Mutating a minibinder against Hcp

The target is Hcp, the tube protein of a type VI secretion system, here from Acidobacteriota. The site is mostly beta strands, together with the end of the chain. An 81-residue binder lays a strand along each of two target segments and rests a helix nearby.

Target sequence: MAKPSVTTVTIDGNKFNAFAVNVALSTVSEVAGMPMMGSLSCNIQVSVDMHDNTNMPFSTLKTLFDLANVVTREKIKDIKVEFWQDDSQQDALCTYAFKGWISHWNTGSGDGANHTLTMSLQPTLDTKNYVDLRMSN

Starting binder: SNFHLEVDVTFEDLSPADQEAAREVIRQGEELPSVTMRSLVELMERYQEEHPDYVLTPESRGEILQVALKYFFERKLRRNQ

A model of the two together, with the target as the first chain:
């Protein structure tokens, strides 16, 4: 039986496992003056179980929360998302590497049992820092 | 854990000229050991160089990228099922 798929996210060297990652590409009008990939916008949403210390250690969560709350000139970090075939992590189905920052931090606190962290990751979109999604054939 | 790639443009949304470019970019991409956003853009630029009556606008680039990336992502998923 194949092992379940694993998605890992690394932000500024802080690595964790997400239970869902959604990469959304969309067309953007050329009004804002971002002409490089200008008509393409990219947003990454990452969902994590905040109470799963194995997949999101508390020290990692605290570090990421601090990164998300600091408005500084150097908030841009190296970010990597790796979608693995299984938890042996020997063959990535898809890799997504870019420079970006945590643009949104949202926690769900419905019935007390559901503590899902959703982060939005915003890549820097210019000709020098092009987001690179790789898929082997 | 799930990884999803969502796009807001389908192949059928493309103009006929952009569809022809996308078909050729996909065909050539299938021959590479891997594809990236950069390599797909390079294939589009090569297509423009080889087809003087075709213009690769920023809008065409973004839309063809979405179509091609979705194609290769879904192809990869099918091959690993």
């Amino acid at each position: 039986m194949a092992k379940p798929s694993v998605t890992t996210v690394t932000i500024d060297g802080n690595k964790f496992n997400a239970f869902a990652v959604n990469v959304a590409l969309s067309t953007v009008s050329e009004v804002a003056g971002m002409p490089m990939m200008g008509s393409l916008s990219c947003n990454i949403q990452v969902s994590v179980d905040m109470h799963d210390n194995t997949n999101m250690p508390f020290s990692t969560l605290k570090t990421l929360f601090d990164l998300a709350n600091v408005v500084t000139r150097e908030k841009i970090k190296d970010i990597k998302v790796e979608f693995w075939q299984d938890d042996s992590q020997q063959d990535a189905l898809c890799t997504y590497a870019f420079k970006g920052w945590i643009s949104h931090w949202n926690t769900g606190s419905g019935d007390g049992a559901n503590h899902t962290l959703t982060m939005s990751l915003q890549p820097t979109l210019d000709t020098k820092n092009y987001v690179d999604l790789r898929m082997s054939n | 854990s799930n990884f999803h790639l969502e796009v807001d443009v389908t192949f059928e949304d493309l103009s006929p000229a952009d569809q022809e470019a996308a078909r050729e970019v996909i065909r050539q991409g299938e021959e590479l050991p891997s594809v990236t956003m950069r390599s797909l853009v390079e294939l589009m630029e090569r297509y423009q160089e080889e087809h003087p009556d075709y213009v690769l606008t920023p809008e065409s680039r973004g839309e063809i990228l979405q179509v091609a990336l979705k194609y290769f992502f879904e192809r990869k998923l099918r091959r690993n099922q």

All structures and outcomes here are computed, so experiments could tell a different story. Mutations are always in the binder, and each mutant is compared with the reference, the best design so far.

Should V9Y with L32R count as a gain-of-binding mutant? V9 grazes target T27, and the L32 backbone hydrogen-bonds to target N137.

Prediction: No, it loses binding. Both positions keep their contacts, while binder D8 loses its hydrogen bonds to target T27. Whether that causes the decline is unclear.

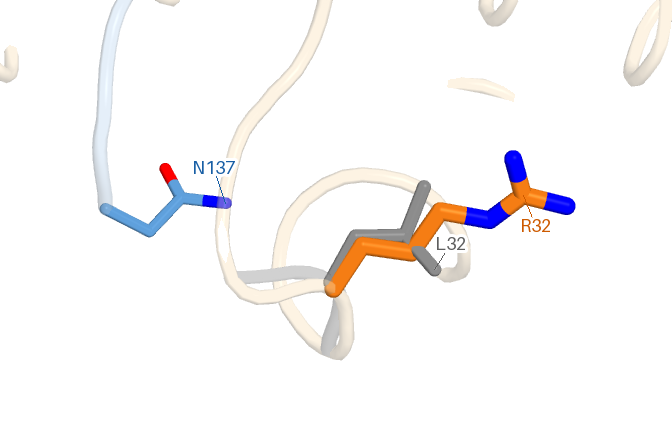
L32R beside target N137, with the old side chain gray, the new one orange and target residues blue. Only one of the repeated predictions is pictured each time, with dashes for its possible hydrogen bonds; some don't hold up in repeat predictions, and the text doesn't count them.

If L5F, V7K, P58V and R75I were the only differences, would binding stay the same? L5 lies against target V23 and L25, and V7 against L25. The P58 backbone bonds to target S39, and R75 to N137.

Prediction: No, it falls sharply, and no reliable complex emerges. Extra bulk and charge may disrupt the strand's hydrophobic face, though any of the mutations could contribute.

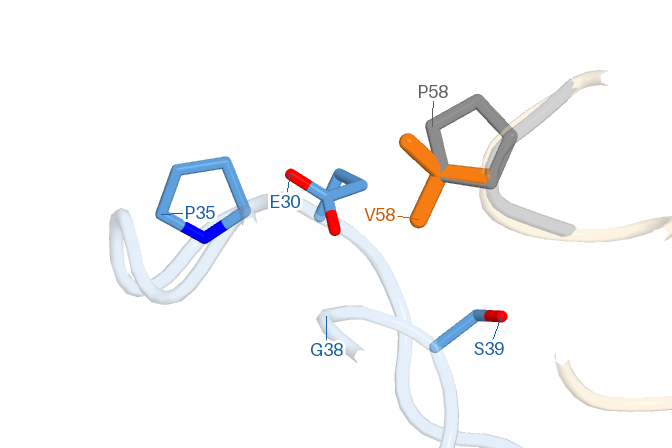
P58V overlaid on the reference pose, near target E30, P35, G38 and S39.

Does D8Q with L32Y weaken or strengthen the grip? D8 touches target S26 and hydrogen-bonds to L25 and T27, while L32 holds N137 through its backbone.

Prediction: Neither, the grip is essentially unchanged. Y32 keeps its backbone bond, but Q8 retains only the contact with target S26. The D8 hydrogen bonds therefore look dispensable, and make a poor explanation for the first mutant.

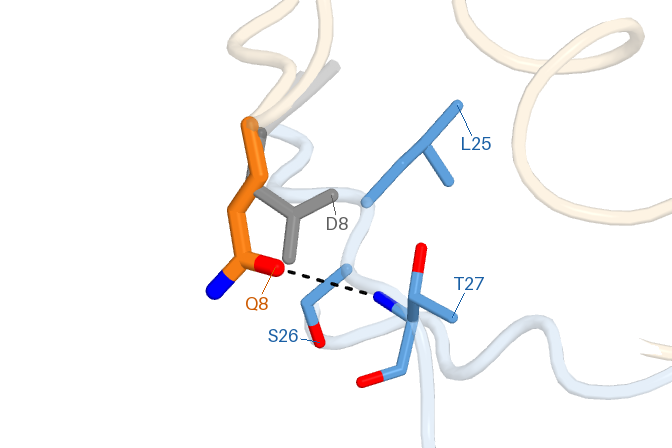
D8Q with target L25, S26 and T27.

Is the E6Q, P33L, R79H, N80Q mutant a stronger binder or a weaker one? E6 pairs backbones with target V23 and L25 and touches N22 and A24. P33 bonds to target N137, which R79 grazes, and N80 meets Q85 and L93.

Prediction: Neither; it binds about equally. Q6 adds a hydrogen bond to target N22, Q80 adds one to the Q85 backbone, and H79 has no lasting contact. The backbone bonds at 6 and 33 survive, which may explain the tolerance.

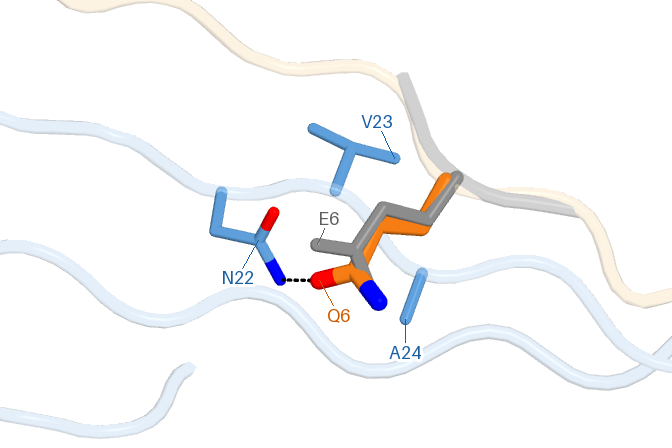
E6Q with target N22, V23 and A24.

Does D8N with R75F make a gain-of-binding mutant? D8 sits along target L25 to T27, and R75 hydrogen-bonds to target N137.

Prediction: No, binding declines. N8 keeps most of its contacts, but phenylalanine cannot replace the arginine's hydrogen bond. Binder G29 also releases target N137, and V35 and F72 stop packing against M135. Loosening around the target's tail is a plausible cause.

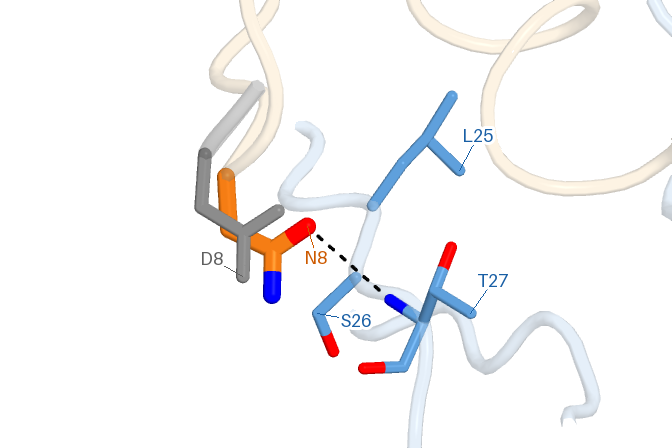
D8N with target L25, S26 and T27.

With M37L, G62L, E63S and K76Y, would binding hold steady? Binder M37 nestles against target Y130, V131 and L133. G62 skims target S39 and L40, E63 skims T27, and K76 touches L93 and hydrogen-bonds to S136.

Prediction: No, it drops steeply, with no dependable pose. Leucine may be too large for the space glycine occupied, or tyrosine may fit badly at 76, but the effects cannot be separated.

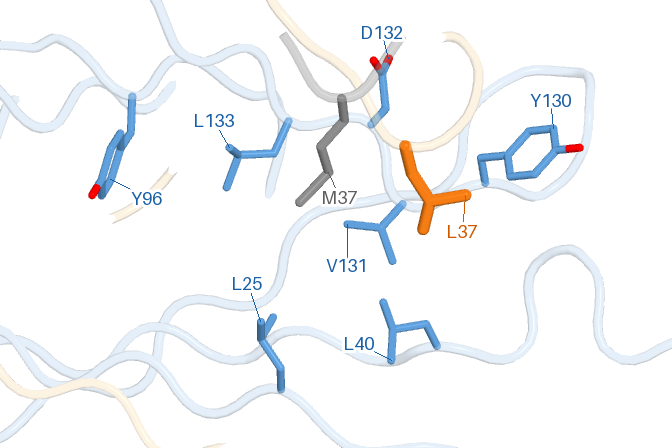
M37L among target L25, L40, Y96 and Y130 to L133.

Do L5Q, E6D, F72V and K76Q loosen or tighten the hold? L5 and E6 run along target N22 to L25, F72 rests on M135, and K76 meets L93 and S136.

Prediction: They loosen it greatly, and the binder finds no convincing placement. Making position 5 polar and shrinking 72 both sacrifice hydrophobic packing, which is one possible reason.

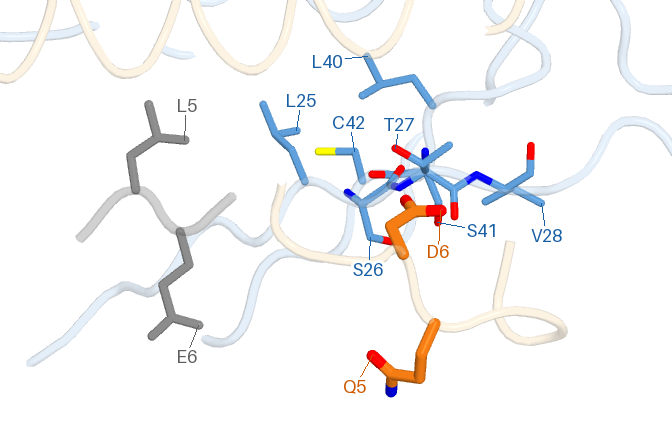
E6D and L5Q overlaid on the reference pose, near target L25 to V28 and L40 to C42.

Which better describes F73Y with K76M, a stronger binder or a weaker one? F73 leans on target M135, and K76 lies against L93 while hydrogen-bonding to S136.

Prediction: A stronger binder. Y73 stays on target M135, and M76 trades the S136 bonds for packing against F83, L93 and C94. A flexible, uncharged chain probably suits this oily patch better than lysine, although F73Y may share the credit. Both mutations enter the reference.

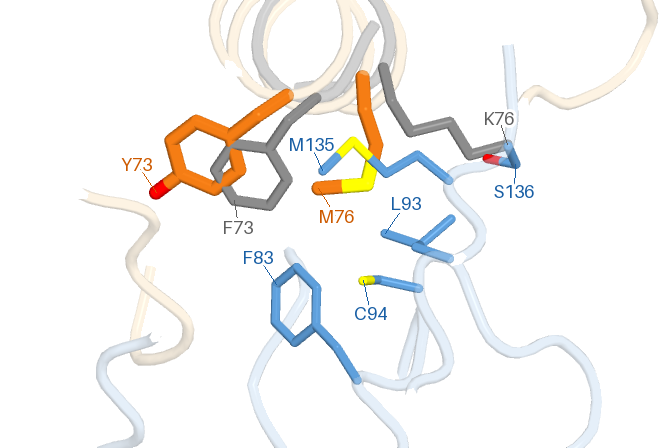
K76M and F73Y with target F83, L93, C94, M135 and S136.

Should H4T, R38K, G62S and L77M together count as a gain of binding? H4 pairs backbones with target V21 and V23 and touches N22. R38 rests on target Y130, G62 skims the stretch from M37 to L40, and L77 meets F83.

Prediction: Yes, they gain binding. T4 keeps the pairing and hydrogen-bonds to target N22. S62 bonds to target T27 and fits against S39 and L40. M77 stays on target F83, while K38 only brushes Y130. The small hydroxyl side chains plausibly help by reaching polar partners without crowding, though neither is tested alone. All four mutations join the reference.

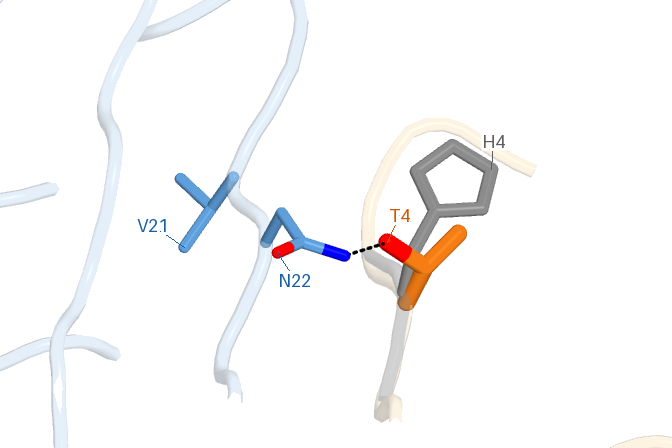
H4T with target V21 and N22.

If only E6Q and A21V were added, would binding stay the same? E6 pairs with the target strand and now hydrogen-bonds to N22. Binder A21 has no lasting target contact.

Prediction: Yes, about the same. Glutamine preserves the pairing and that bond, and the new valine stays off the interface. The charge at 6 seems unnecessary.

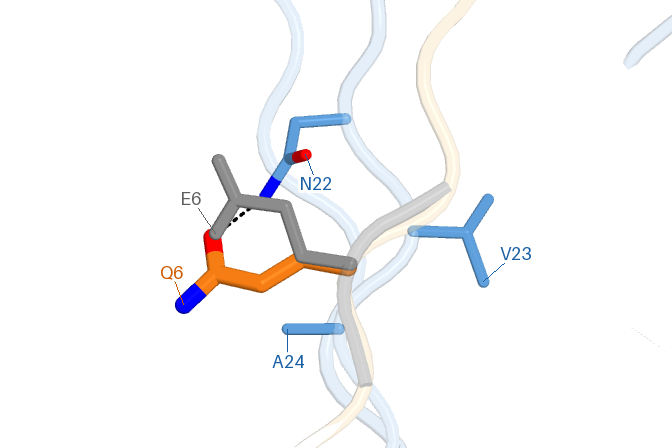
E6Q beside target N22, V23 and A24.

Does T4D with E59M weaken or strengthen the grip? T4 bonds to target N22 and the strand backbone, and E59 grazes target T27.

Prediction: It weakens it greatly. M59 settles against target T27, but D4 loses the N22 bond, and binder G29, E30 and F72 release target N137. Aspartate favors strands less than threonine does, which may contribute, though the mutations are not separated.

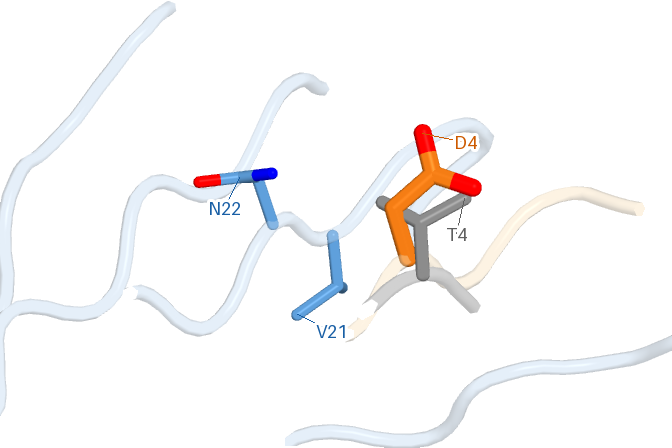
T4D with target V21 and N22.

Is the G29A, E30K, T36S, E59R mutant stronger or weaker? The G29 and E30 backbones bond to target N137, T36 lies against R134, and E59 grazes T27.

Prediction: Neither; it is about equivalent. The backbone bonds persist, S36 still meets target R134, and R59 only skims T27 and G38. Even charge reversals pass, probably because these side chains contribute little.

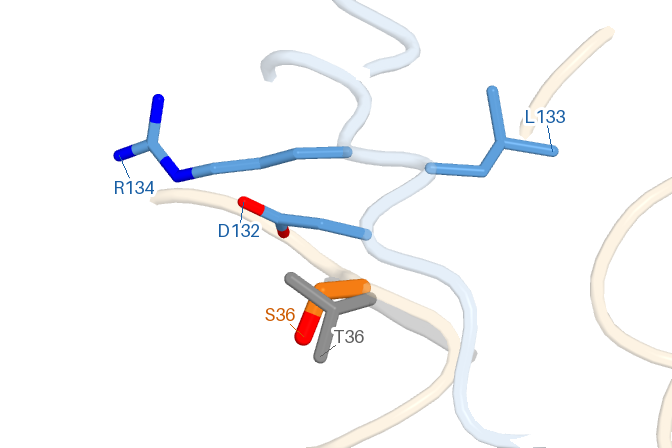
T36S with target D132, L133 and R134.

Are S1F, D8N, L65A and Q66R a gain-of-binding combination? S1 grazes target F83, D8 meets L25 and S26, and L65 grazes L40. Q66 fits against target L25, S26 and L40 and hydrogen-bonds to T27.

Prediction: No, they lose a great deal of binding. R66 keeps only target T27, N8 loses its backbone bond, and binder V7 leaves target L25. F1 brushes target P4, and A65 meets target M37. Arginine may be too long and charged for the glutamine's niche, but it is not the only suspect.

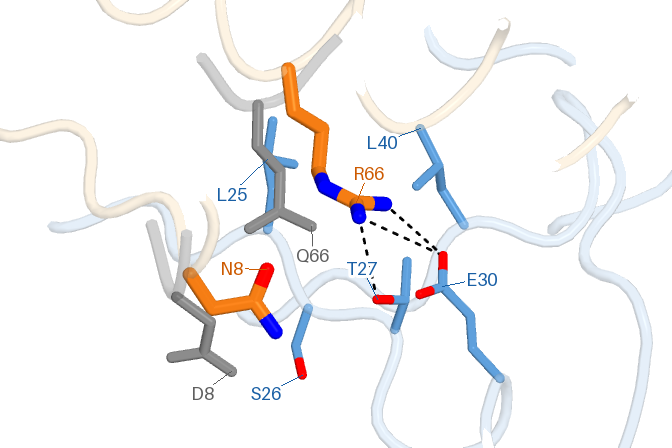
Q66R and D8N with target L25, S26, T27, E30 and L40.

With M37D, E63A, L65R and R79K, would binding remain the same? Binder M37 touches target L25, L40, V131 and L133, also pairing backbones with L133. E63, L65 and R79 graze target T27, L40 and N137, respectively.

Prediction: Yes, roughly. D37 gives up much of the packing but touches target Y130 and bonds to the V131 backbone. R65 bonds to the backbones of target G38 and N129, K79 bonds to that of N137, and A63 loses contact. The new polar contacts may offset the lost hydrophobic ones.

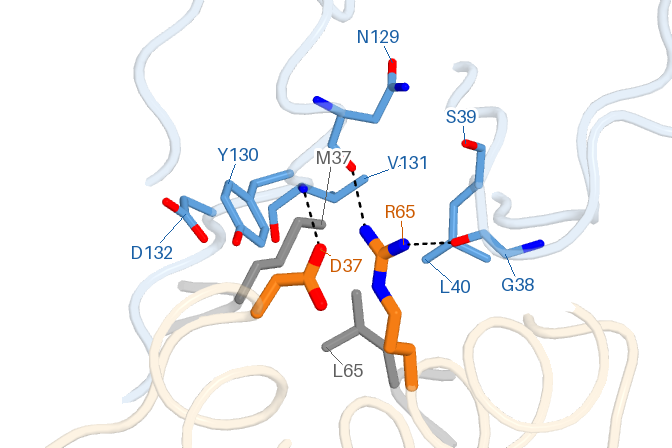
M37D and L65R with target G38 to L40 and N129 to D132.

Does L5E with R75L loosen or tighten the hold? L5 rests on target V23 and L25, and R75 hydrogen-bonds to target N137.

Prediction: It loosens it drastically, leaving no trustworthy pose. Glutamate would put a charge against hydrophobic residues, and leucine cannot make the arginine's bond. Either could be responsible.

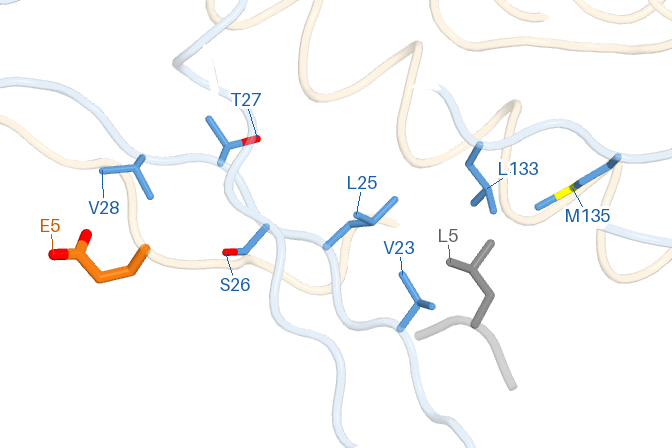
L5E overlaid on the reference pose, near target V23, L25 to V28, L133 and M135.

Does A21V with I64L give a stronger binder or a weaker one? Neither original residue keeps contact with the target.

Prediction: Neither; binding is comparable. The replacements also stay off the interface, as expected for modest hydrophobic swaps there. Binder D8 loses its backbone bond to target L25 at no evident cost.

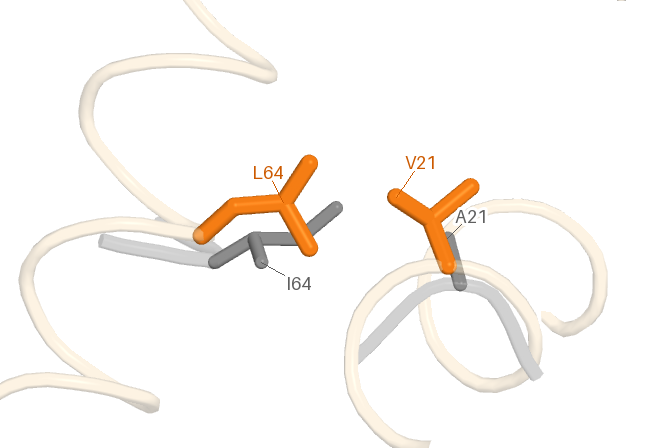
A21V and I64L, with no target residue close enough to draw.

Should E30K with Q66N count as a gain of binding? The E30 backbone bonds to target N137, and Q66 spans target L25, S26, T27 and L40.

Prediction: No, it loses binding heavily. K30 loses contact, N66 touches only target L25, and binder S62 loses its bond to target T27. Since E30K was tolerated in an earlier combination, the likelier cause is that asparagine is too short at 66.

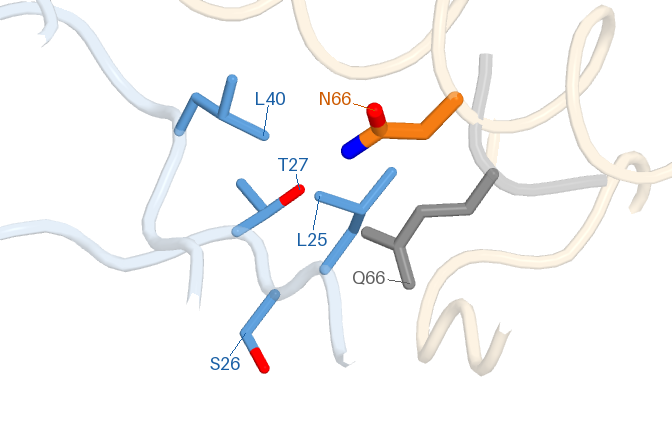
Q66N with target L25, S26, T27 and L40.

The best design carries H4T, R38K, G62S, F73Y, K76M and L77M. It is predicted to bind far better than the start, with a confidently modelled interface.

Final binder: SNFTLEVDVTFEDLSPADQEAAREVIRQGEELPSVTMKSLVELMERYQEEHPDYVLTPESRSEILQVALKYFYERMMRRNQ

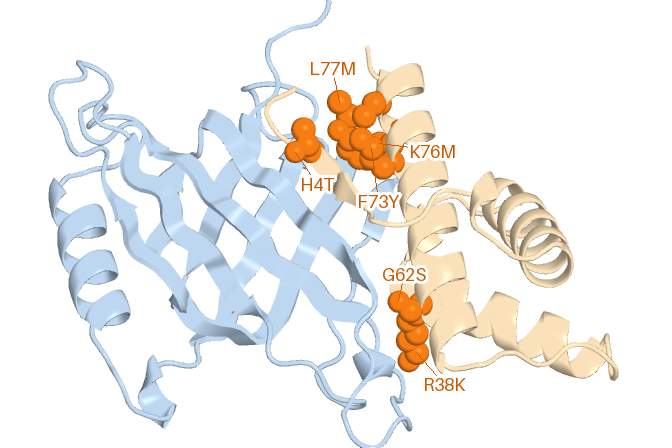
The final complex, with the target pale blue, the binder pale orange and side chains that differ from the start as orange spheres.

The predictions favor a binder strand paired with target V21 to L25, with hydrophobic F3, L5 and V7 against it and threonine at 4 reaching target N22. A second stretch, binder 33 to 37, pairs with target L133, M135 and N137, and seems fairly tolerant of side-chain changes.

On the long helix, they favor a small hydroxyl at 62 and glutamine at 66 for target T27 and L40, an aromatic at 73 over target M135, and arginine at 75 for target N137. Methionines at 76 and 77 cover the hydrophobic patch formed by target F83, L93 and C94.

The predictions argue against aspartate at 4, polar or aromatic residues at 5, leucine at 62, arginine or asparagine at 66, hydrophobic residues at 75, and tyrosine or glutamine at 76. Each of these appeared alongside other mutations, so the individual warnings remain inferences.